# Fitting a nanobody to the helices of an HPt domain

How does a binder cover greasy side chains without stranding the polar groups between them? That is the problem posed by this site on an HPt domain-containing protein from Bdellovibrionales, where helices display leucine, methionine and phenylalanine beside asparagine and charged residues.

Target sequence: MSIDKEIVEDFVSESKTLIEELIDLLESIEGDFSRVHELADYGNNVDRIMGGAKNLALMADGDHALHMISDYAALCKAVGYKASQIKNNEGFFDVCVALLLDATETLEVLLQHIHDPAAKLRQTIPEAFIERLRWVSQQFSDEYSMSVGTGQTESKKMAQSEIDDLLKKLGL

Starting nanobody (VHH): QLQLVESGGGLVQAGGSLRLSCTASGSTSLMGWFRQGPGKEREFVAVILISDGKTYYVDSVKGRFTISRDNAKNTLYLQMNSLKSEDTAVYYCAAFEPFAFSELYWGKGTRVTVSS

A model of the two together, with the target as the first chain:
């Protein structure tokens, strides 16, 4: 038995407001590396979309779009958090902000298709975006392996593992 | 902070009936029941929307279980009839506050054991 469409629409409406705020945040910091720490605020806010989708998915069939939207939002969150930790690399910061803008717009598209089967939602994720995401994920790993004195190996390892796991769950 | 307190669990013979209760400490938009059987993941049982009283059930309990609410007491009920051994589980009350889908609250659970 699938969850009521009207309560799912309420979730979409709430999430659309959050997406507008996320896009505004990303646009406001674009090109301004001094504000890199605000990407953690991106992660914290997209977490509300992730959490809502995850909670509603408990009352939905296993192939409902909510499961995929939760996993995708978790990926956006993980990238935002990792990007907030960038040090001394303004070029990579610019790449990450551009990626997150595209990812957030894609999340909005996924929400618009929330009543479609999950397999159909997967088709809305552009292959070019997936390739950029893989490249960015690899740069996080390279940057951390070259970092000396940060000492937060467990935190770095968990964040990278989460990105890899989420890519796999999304069939990417 | 929304608090949910369940009661009504116990031992019951197969074919028998039991009524679970859950009292909420504040406003809710949706209340429901989940259950977790031995060695299994927590699964959805039934939900009621506070705004219009619509109800939804997992297929395995349709026709046997009835979810309802007493607004004056802020209390959710689950009437369980024609109980089967596979209904044996810890039953958890769950709820959302209005317009807060990222905040799902849980009770501590009440145990139901159905003997054959």
């Amino acid at each position: 038995m699938s969850i009521d469409k009207e309560i799912v629409e309420d979730f979409v409406s709430e999430s659309k407001t959050l997406i507008e705020e996320l896009i505004d945040l990303l646009e406001s910091i674009e090109g301004d590396f001094s504000r890199v720490h605000e990407l953690a605020d991106y992660g914290n806010n997209v977490d509300r979309i992730m959490g809502g989708a995850k909670n509603l998915a408990l009352m939905a069939d296993g192939d409902h779009a909510l499961h995929m939207i939760s996993d995708y939002a978790a990926l956006c969150k993980a990238v935002g958090y990792k990007a907030s930790q960038i040090k001394n690399n303004e070029g990579f910061f610019d790449v990450c902000v551009a990626l997150l803008l595209d990812a957030t717009e894609t999340l909005e598209v996924l929400l618009q298709h929330i009543h479609d089967p999950a397999a159909k939602l997967r088709q809305t994720i552009p292959e070019a975006f997936i390739e950029r995401l893989r490249w960015v994920s690899q740069q996080f790993s390279d940057e951390y392996s070259m970092s000396v004195g940060t000492g937060q190996t467990e935190s770095k390892k968990m964040a990278q593992s989460e990105i890899d796991d989420l890519l796999k769950k999304l069939g990417l | 902070q929304l608090q949910l307190v369940e009661s009504g669990g116990g031992l019951v013979q197969a074919g028998g009936s039991l009524r679970l209760s859950c009292t909420a400490s504040g406003s809710t938009s949706l209340m429901g029941w989940f259950r977790q059987g031995p060695g299994k993941e927590r699964e959805f049982v039934a939900v009621i929307l506070i705004s219009d009283g619509k109800t939804y059930y997992v297929d395995s309990v349709k026709g046997r279980f009835t979810i309802s609410r007493d607004n004056a007491k802020n209390t959710l009920y689950l009437q369980m009839n024609s109980l089967k051994s596979e209904d044996t589980a810890v039953y958890y009350c769950a709820a959302f506050e209005p317009f807060a889908f990222s905040e799902l609250y849980w009770g501590k659970g009440t145990r139901v054991t159905v003997s054959s």

All structures here are models, and effects on binding are computed from them rather than measured. Numbering runs sequentially along each chain, not by an antibody scheme. Residues belong to the binder unless marked as the target's. Each step is compared with the working design, the best one so far.

## CDR1 and the CDR3 loop

Leu30 in CDR1 rests against target Ile7 and Met59, while Glu103 in CDR3 grazes target Asn55. Does L30G+E103Q help, hurt or make no difference?

Prediction: It hurts. The variant has no reliable placement on the target and is set aside. Glycine may give up useful hydrophobic contact, though either replacement could be responsible.

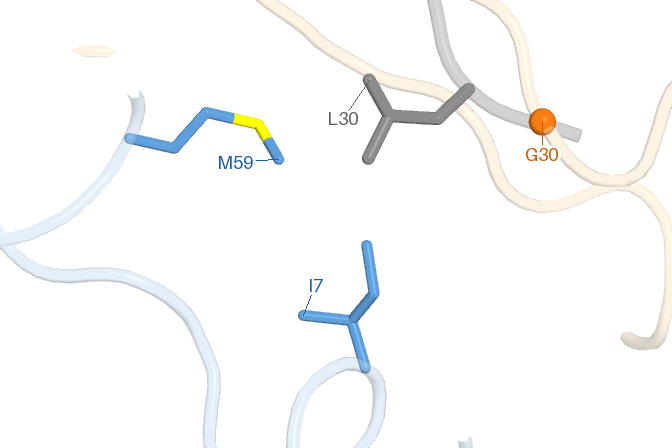
L30G beside target Ile7 and Met59, with the old side chain gray, the new residue orange and target residues blue. Throughout, dashed lines are the polar contacts of just the one model drawn; the discussion ignores those that don't recur across predictions.

Phe96 lies against target Asn55, Leu56 and Met59. Ser102 touches target Arg48, and its backbone hydrogen-bonds to target Asn55. What consequence does F96Y+S102T have for binding?

Prediction: Binding becomes weaker, and the pose is uncertain. A new hydroxyl near hydrophobic residues may be costly to bury, or threonine's branch may crowd the loop.

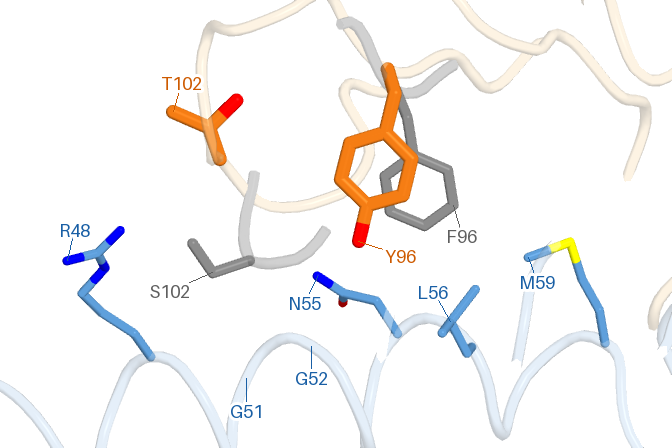
F96Y+S102T laid onto the earlier pose, near target Arg48, Asn55, Leu56 and Met59.

Phe101 contacts target Ile7, Asp10, Phe11 and Leu56, and makes a backbone hydrogen bond to target Asn55. Does F101A do anything to binding at all?

Prediction: Yes, it weakens it, leaving no dependable pose. Alanine offers the same backbone groups, so the ring's packing probably matters in this arrangement of the loop.

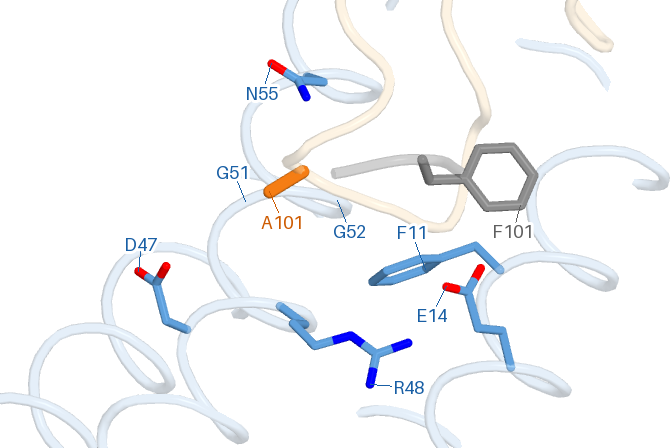
F101A laid onto the earlier pose, near target Phe11, Glu14, Arg48 and Asn55.

Pro98 has no consistent partner on the target, whereas Ser102 meets target Arg48 and Asn55. Does the P98L+S102D variant hold on as well as before?

Prediction: No, it holds on less well, and its position is unresolved. Placing aspartate near arginine does not guarantee a salt bridge, and removing proline may loosen the loop.

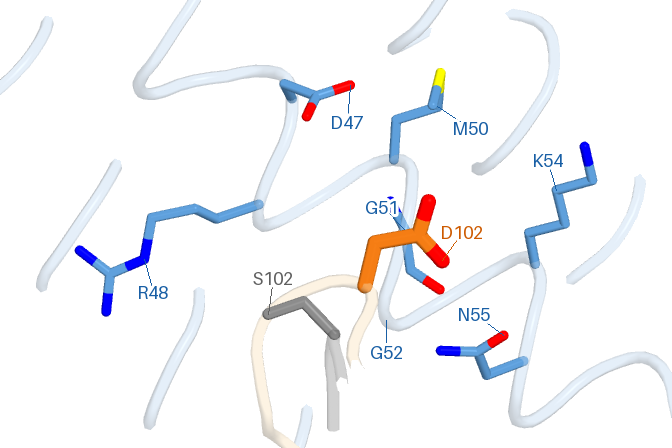
S102D laid onto the earlier pose, near target Asp47, Arg48, Lys54 and Asn55.

Glu103 makes only glancing contact with target Asn55. Is binding gained or reduced with E103P?

Prediction: Reduced, with no clear pose. So slight a contact hardly explains the loss. Proline may force an unsuitable backbone shape next to the hydrogen bonds made by residues 101 and 102.

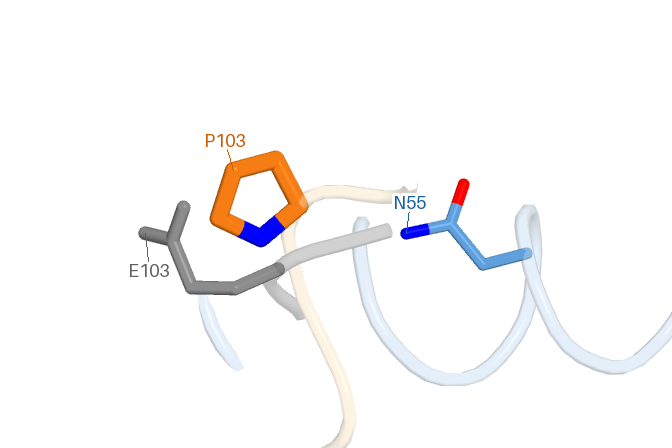
E103P beside target Asn55.

Phe99 just brushes target Glu14, and Ser102 sits against target Arg48 and Asn55. How would you rate F99K+S102T: helpful, harmful or neutral?

Prediction: Harmful. No trustworthy pose shows lysine pairing with the glutamate. Threonine at 102 appears in a second weaker variant, but again with a companion, so its own effect is unknown.

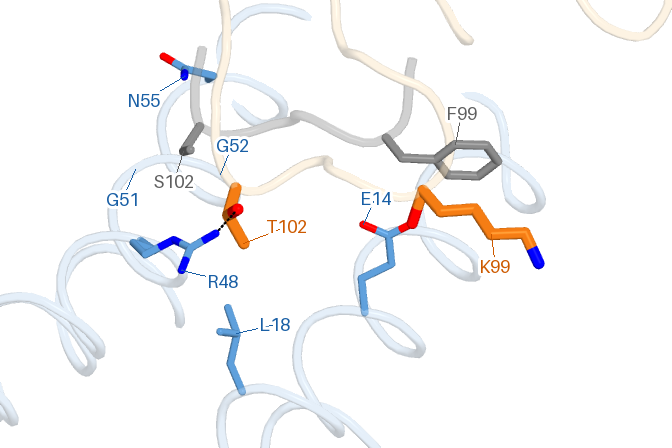
F99K+S102T near target Glu14, Leu18, Arg48 and Asn55.

## CDR2 and the flanks of CDR3

Lys54 in CDR2 skims target Asp4 and Glu6, while Phe101 covers the patch around target Phe11 and Leu56. What does K54S+F101V do to binding?

Prediction: Binding weakens and the placement is doubtful, so the starting nanobody remains the working design. Valine may be too short to stand in for the ring, and serine removes a positive charge near two acids.

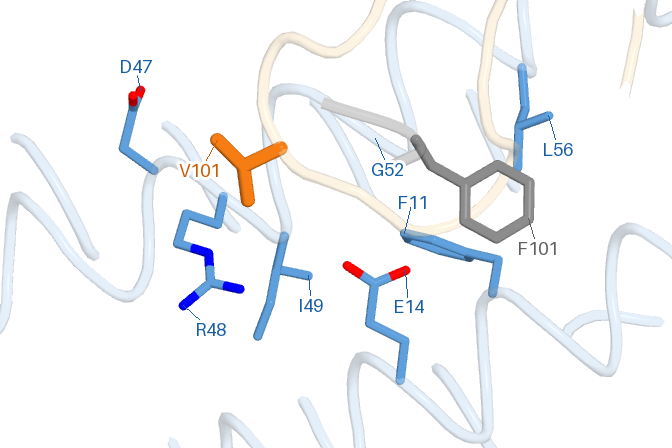
F101V laid onto the earlier pose, near target Phe11, Glu14, Arg48 and Leu56.

Leu104, near the end of CDR3, leans on target Asn55. Does L104I change binding at all?

Prediction: Yes, it strengthens it, and L104I enters the working design. Ile104 still touches target Asn55. Elsewhere, Phe34 reaches target Met59 and Ser102 reaches target Gly51, while Phe101 leaves target Ile7. Moving the side chain's branch closer to the backbone may subtly reseat the binder.

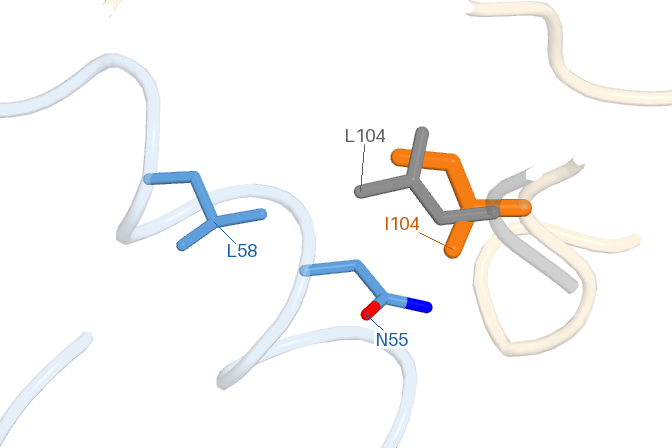
L104I beside target Asn55 and Leu58.

Leu49 in CDR2 contacts target Ile7, and Phe96 now lies on target Asn55 and Met59. Does L49I+F96V hold the target as well as the working design does?

Prediction: No, it holds on far less well, with no convincing pose. Losing the broad aromatic face at 96 is a plausible cause, although the altered branching at 49 could contribute.

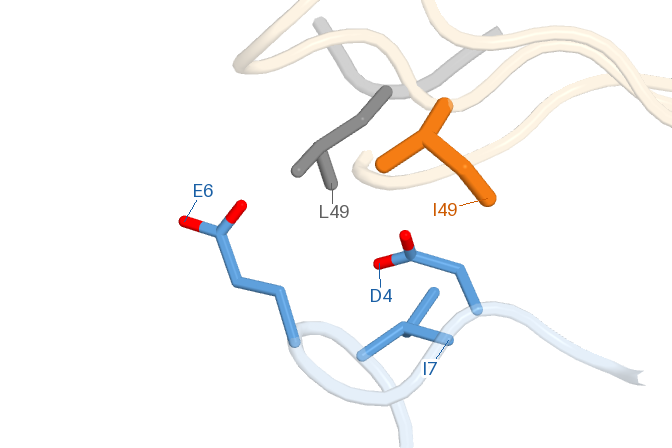
L49I near target Asp4, Glu6 and Ile7.

## The middle of CDR3 and the target's helices

Phe101 now presses against target Asp10, Phe11 and Leu56, with backbone hydrogen bonds to target Glu14 and Asn55. Glu103 still grazes target Asn55. Is binding gained or reduced with F101A+E103S?

Prediction: Greatly reduced, and the new contacts cannot be assigned. This agrees with the earlier F101A step and suggests that the present pose still relies on the ring.

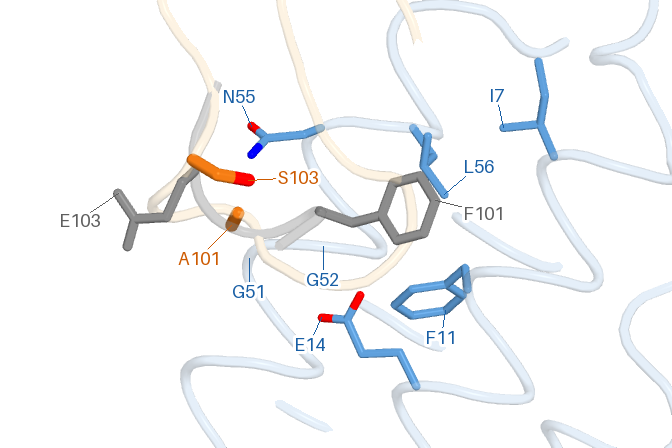
F101A+E103S laid onto the earlier pose, near target Ile7, Phe11, Glu14 and Asn55.

While Phe101 covers target Phe11 and Leu56, its neighbor Ser102 touches target Arg48 and Gly51 and hydrogen-bonds through its backbone to target Asn55. Does F101I+S102T help, hurt or leave things unchanged?

Prediction: It hurts badly, and no firm pose emerges. Isoleucine is hydrophobic but not flat, and two adjacent residues branched near the backbone may distort the loop.

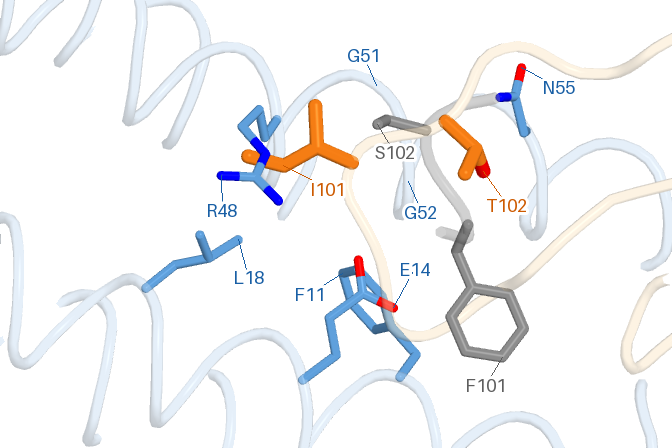
F101I+S102T laid onto the earlier pose, near target Phe11, Glu14, Arg48 and Asn55.

Val47, just before CDR2, touches target Met59, and Phe101 meets target Asp10, Phe11 and Leu56. What consequence does V47N+F101H have?

Prediction: Binding becomes much weaker and the pose unreliable, so the working design still carries only L104I. Both replacements bring polar groups to largely hydrophobic contacts, where they may shed water without finding hydrogen-bond partners.

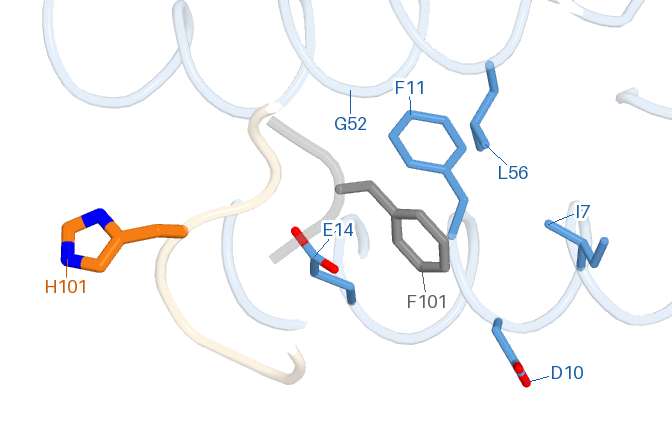
F101H laid onto the earlier pose, near target Ile7, Asp10, Phe11 and Leu56.

Ala100 scarcely reaches target Glu14, and Ile104 rests on target Asn55. Does A100G+I104Q do anything to binding?

Prediction: Yes, it strengthens it greatly, and both replacements join the working design. The pose shifts. Gly100 forms a backbone-to-backbone hydrogen bond with target Arg48, while Gln104 hydrogen-bonds to target Asn55 and lies against target Leu58.

Phe96 also gains target Leu58, Pro98 meets target Leu56, and the Glu97 backbone bonds to target Asn55. Asp52 no longer sits near the like charge of target Glu6. In exchange, Phe34 loses target Met59 and Phe101 loses target Asp10. Glycine's flexibility may let the loop approach the helix, while glutamine supplies an amide partner for asparagine, but their contributions cannot be separated.

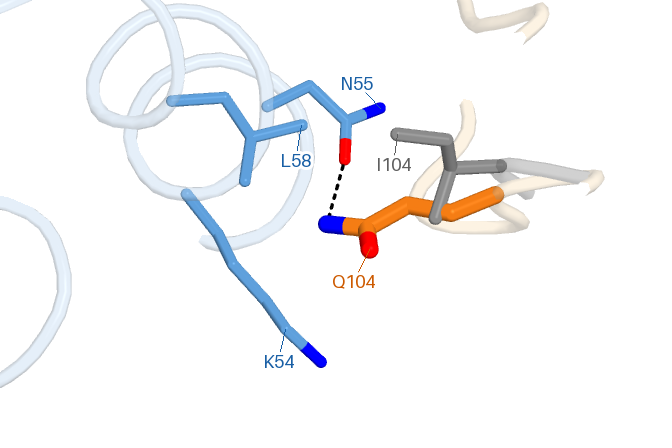
I104Q near target Lys54, Asn55 and Leu58, with the earlier binder laid onto the variant's pose.

Tyr56, just after CDR2, contacts target Asp4 and Ile7. Phe101 now makes a backbone hydrogen bond to target Asn55. Does the Y56V+F101A variant hold on as well as before?

Prediction: Yes, and even better, so it becomes the working design. Val56 keeps contact with target Asp4, Ala101 preserves the backbone bond, and Phe99 gains target Leu18. The shifted pose apparently no longer needs a ring at 101, which would explain why a previously harmful replacement is now tolerated. Either replacement could account for the gain.

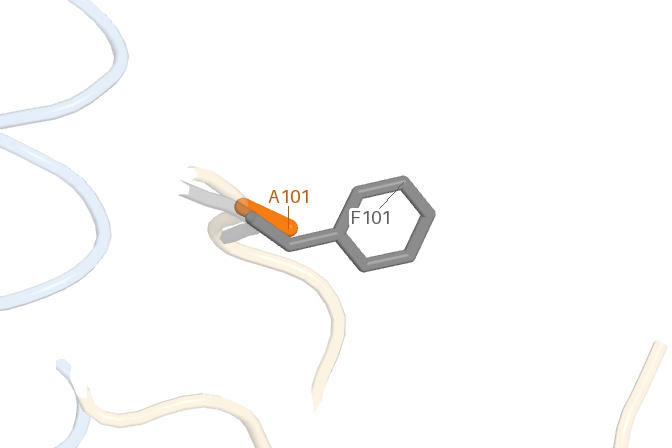
F101A, with no target residue close enough to be drawn.

Phe99 now sits among target Phe11, Glu14, Ser15, Leu18, Arg48 and Ile49. Gln104 bonds to target Asn55 and touches target Leu58. Is binding gained or reduced with F99Q+Q104W?

Prediction: Sharply reduced. The variant lacks a credible pose and is dropped. Glutamine probably fills the ring's pocket poorly, while bulky tryptophan may disrupt the amide pairing at 104.

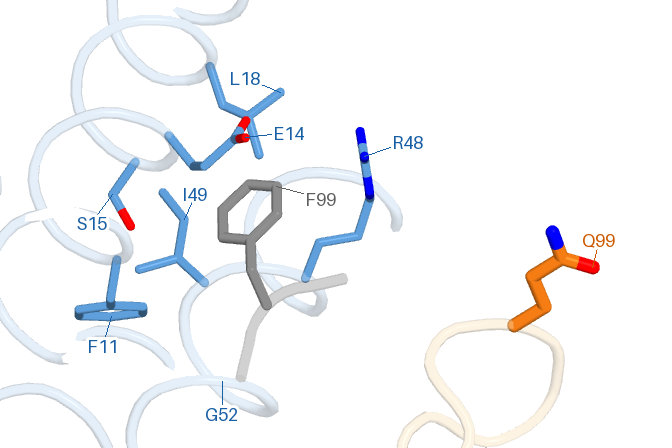
F99Q laid onto the earlier pose, near target Phe11, Glu14, Leu18, Arg48 and Ile49.

## The interface as a whole

The best design carries Y56V+A100G+F101A+L104Q relative to the start. It is predicted to bind far better, with a confidently modelled interface.

Final sequence: QLQLVESGGGLVQAGGSLRLSCTASGSTSLMGWFRQGPGKEREFVAVILISDGKTVYVDSVKGRFTISRDNAKNTLYLQMNSLKSEDTAVYYCAAFEPFGASEQYWGKGTRVTVSS

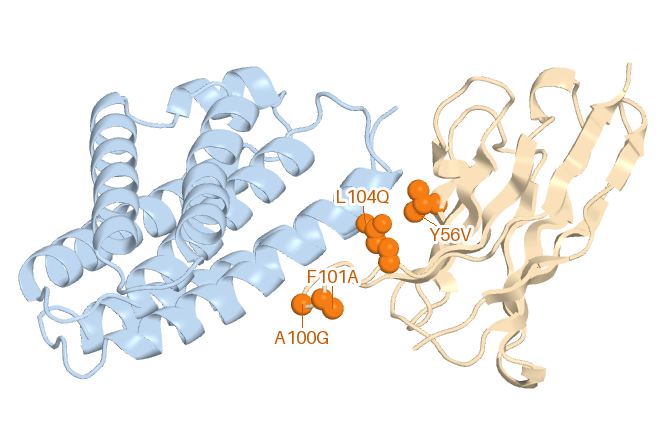
The whole final complex, with the target pale blue, the binder pale orange and side chains that differ from the start as orange spheres.

The predictions favor hydrophobic cover in two places. Phe99 fills the pocket around target Phe11, Leu18 and Ile49. Phe96, supported by Phe34, Phe44, Val47 and Trp106, covers target Leu58 and Met59, with Pro98 on nearby target Leu56.

They also favor hydrogen-bond partners for target Asn55, supplied by glutamine at 104 and the backbones of residues 97 and 101. Small residues suit the middle of the loop in this pose, with glycine at 100 against the backbone of target Arg48 and alanine at 101. At the edge, valine suffices at 56, and positively charged Lys54 forms salt bridges with target Asp4 and Glu6.

The predictions disfavor proline at 103. From paired replacements only, they also caution against smaller or more polar side chains at 96 and 99, a polar one at 47, and tryptophan at 104. Above all, they favor judging each side chain in its current pose: removing the ring at 101 is tolerated only once it no longer packs against the target.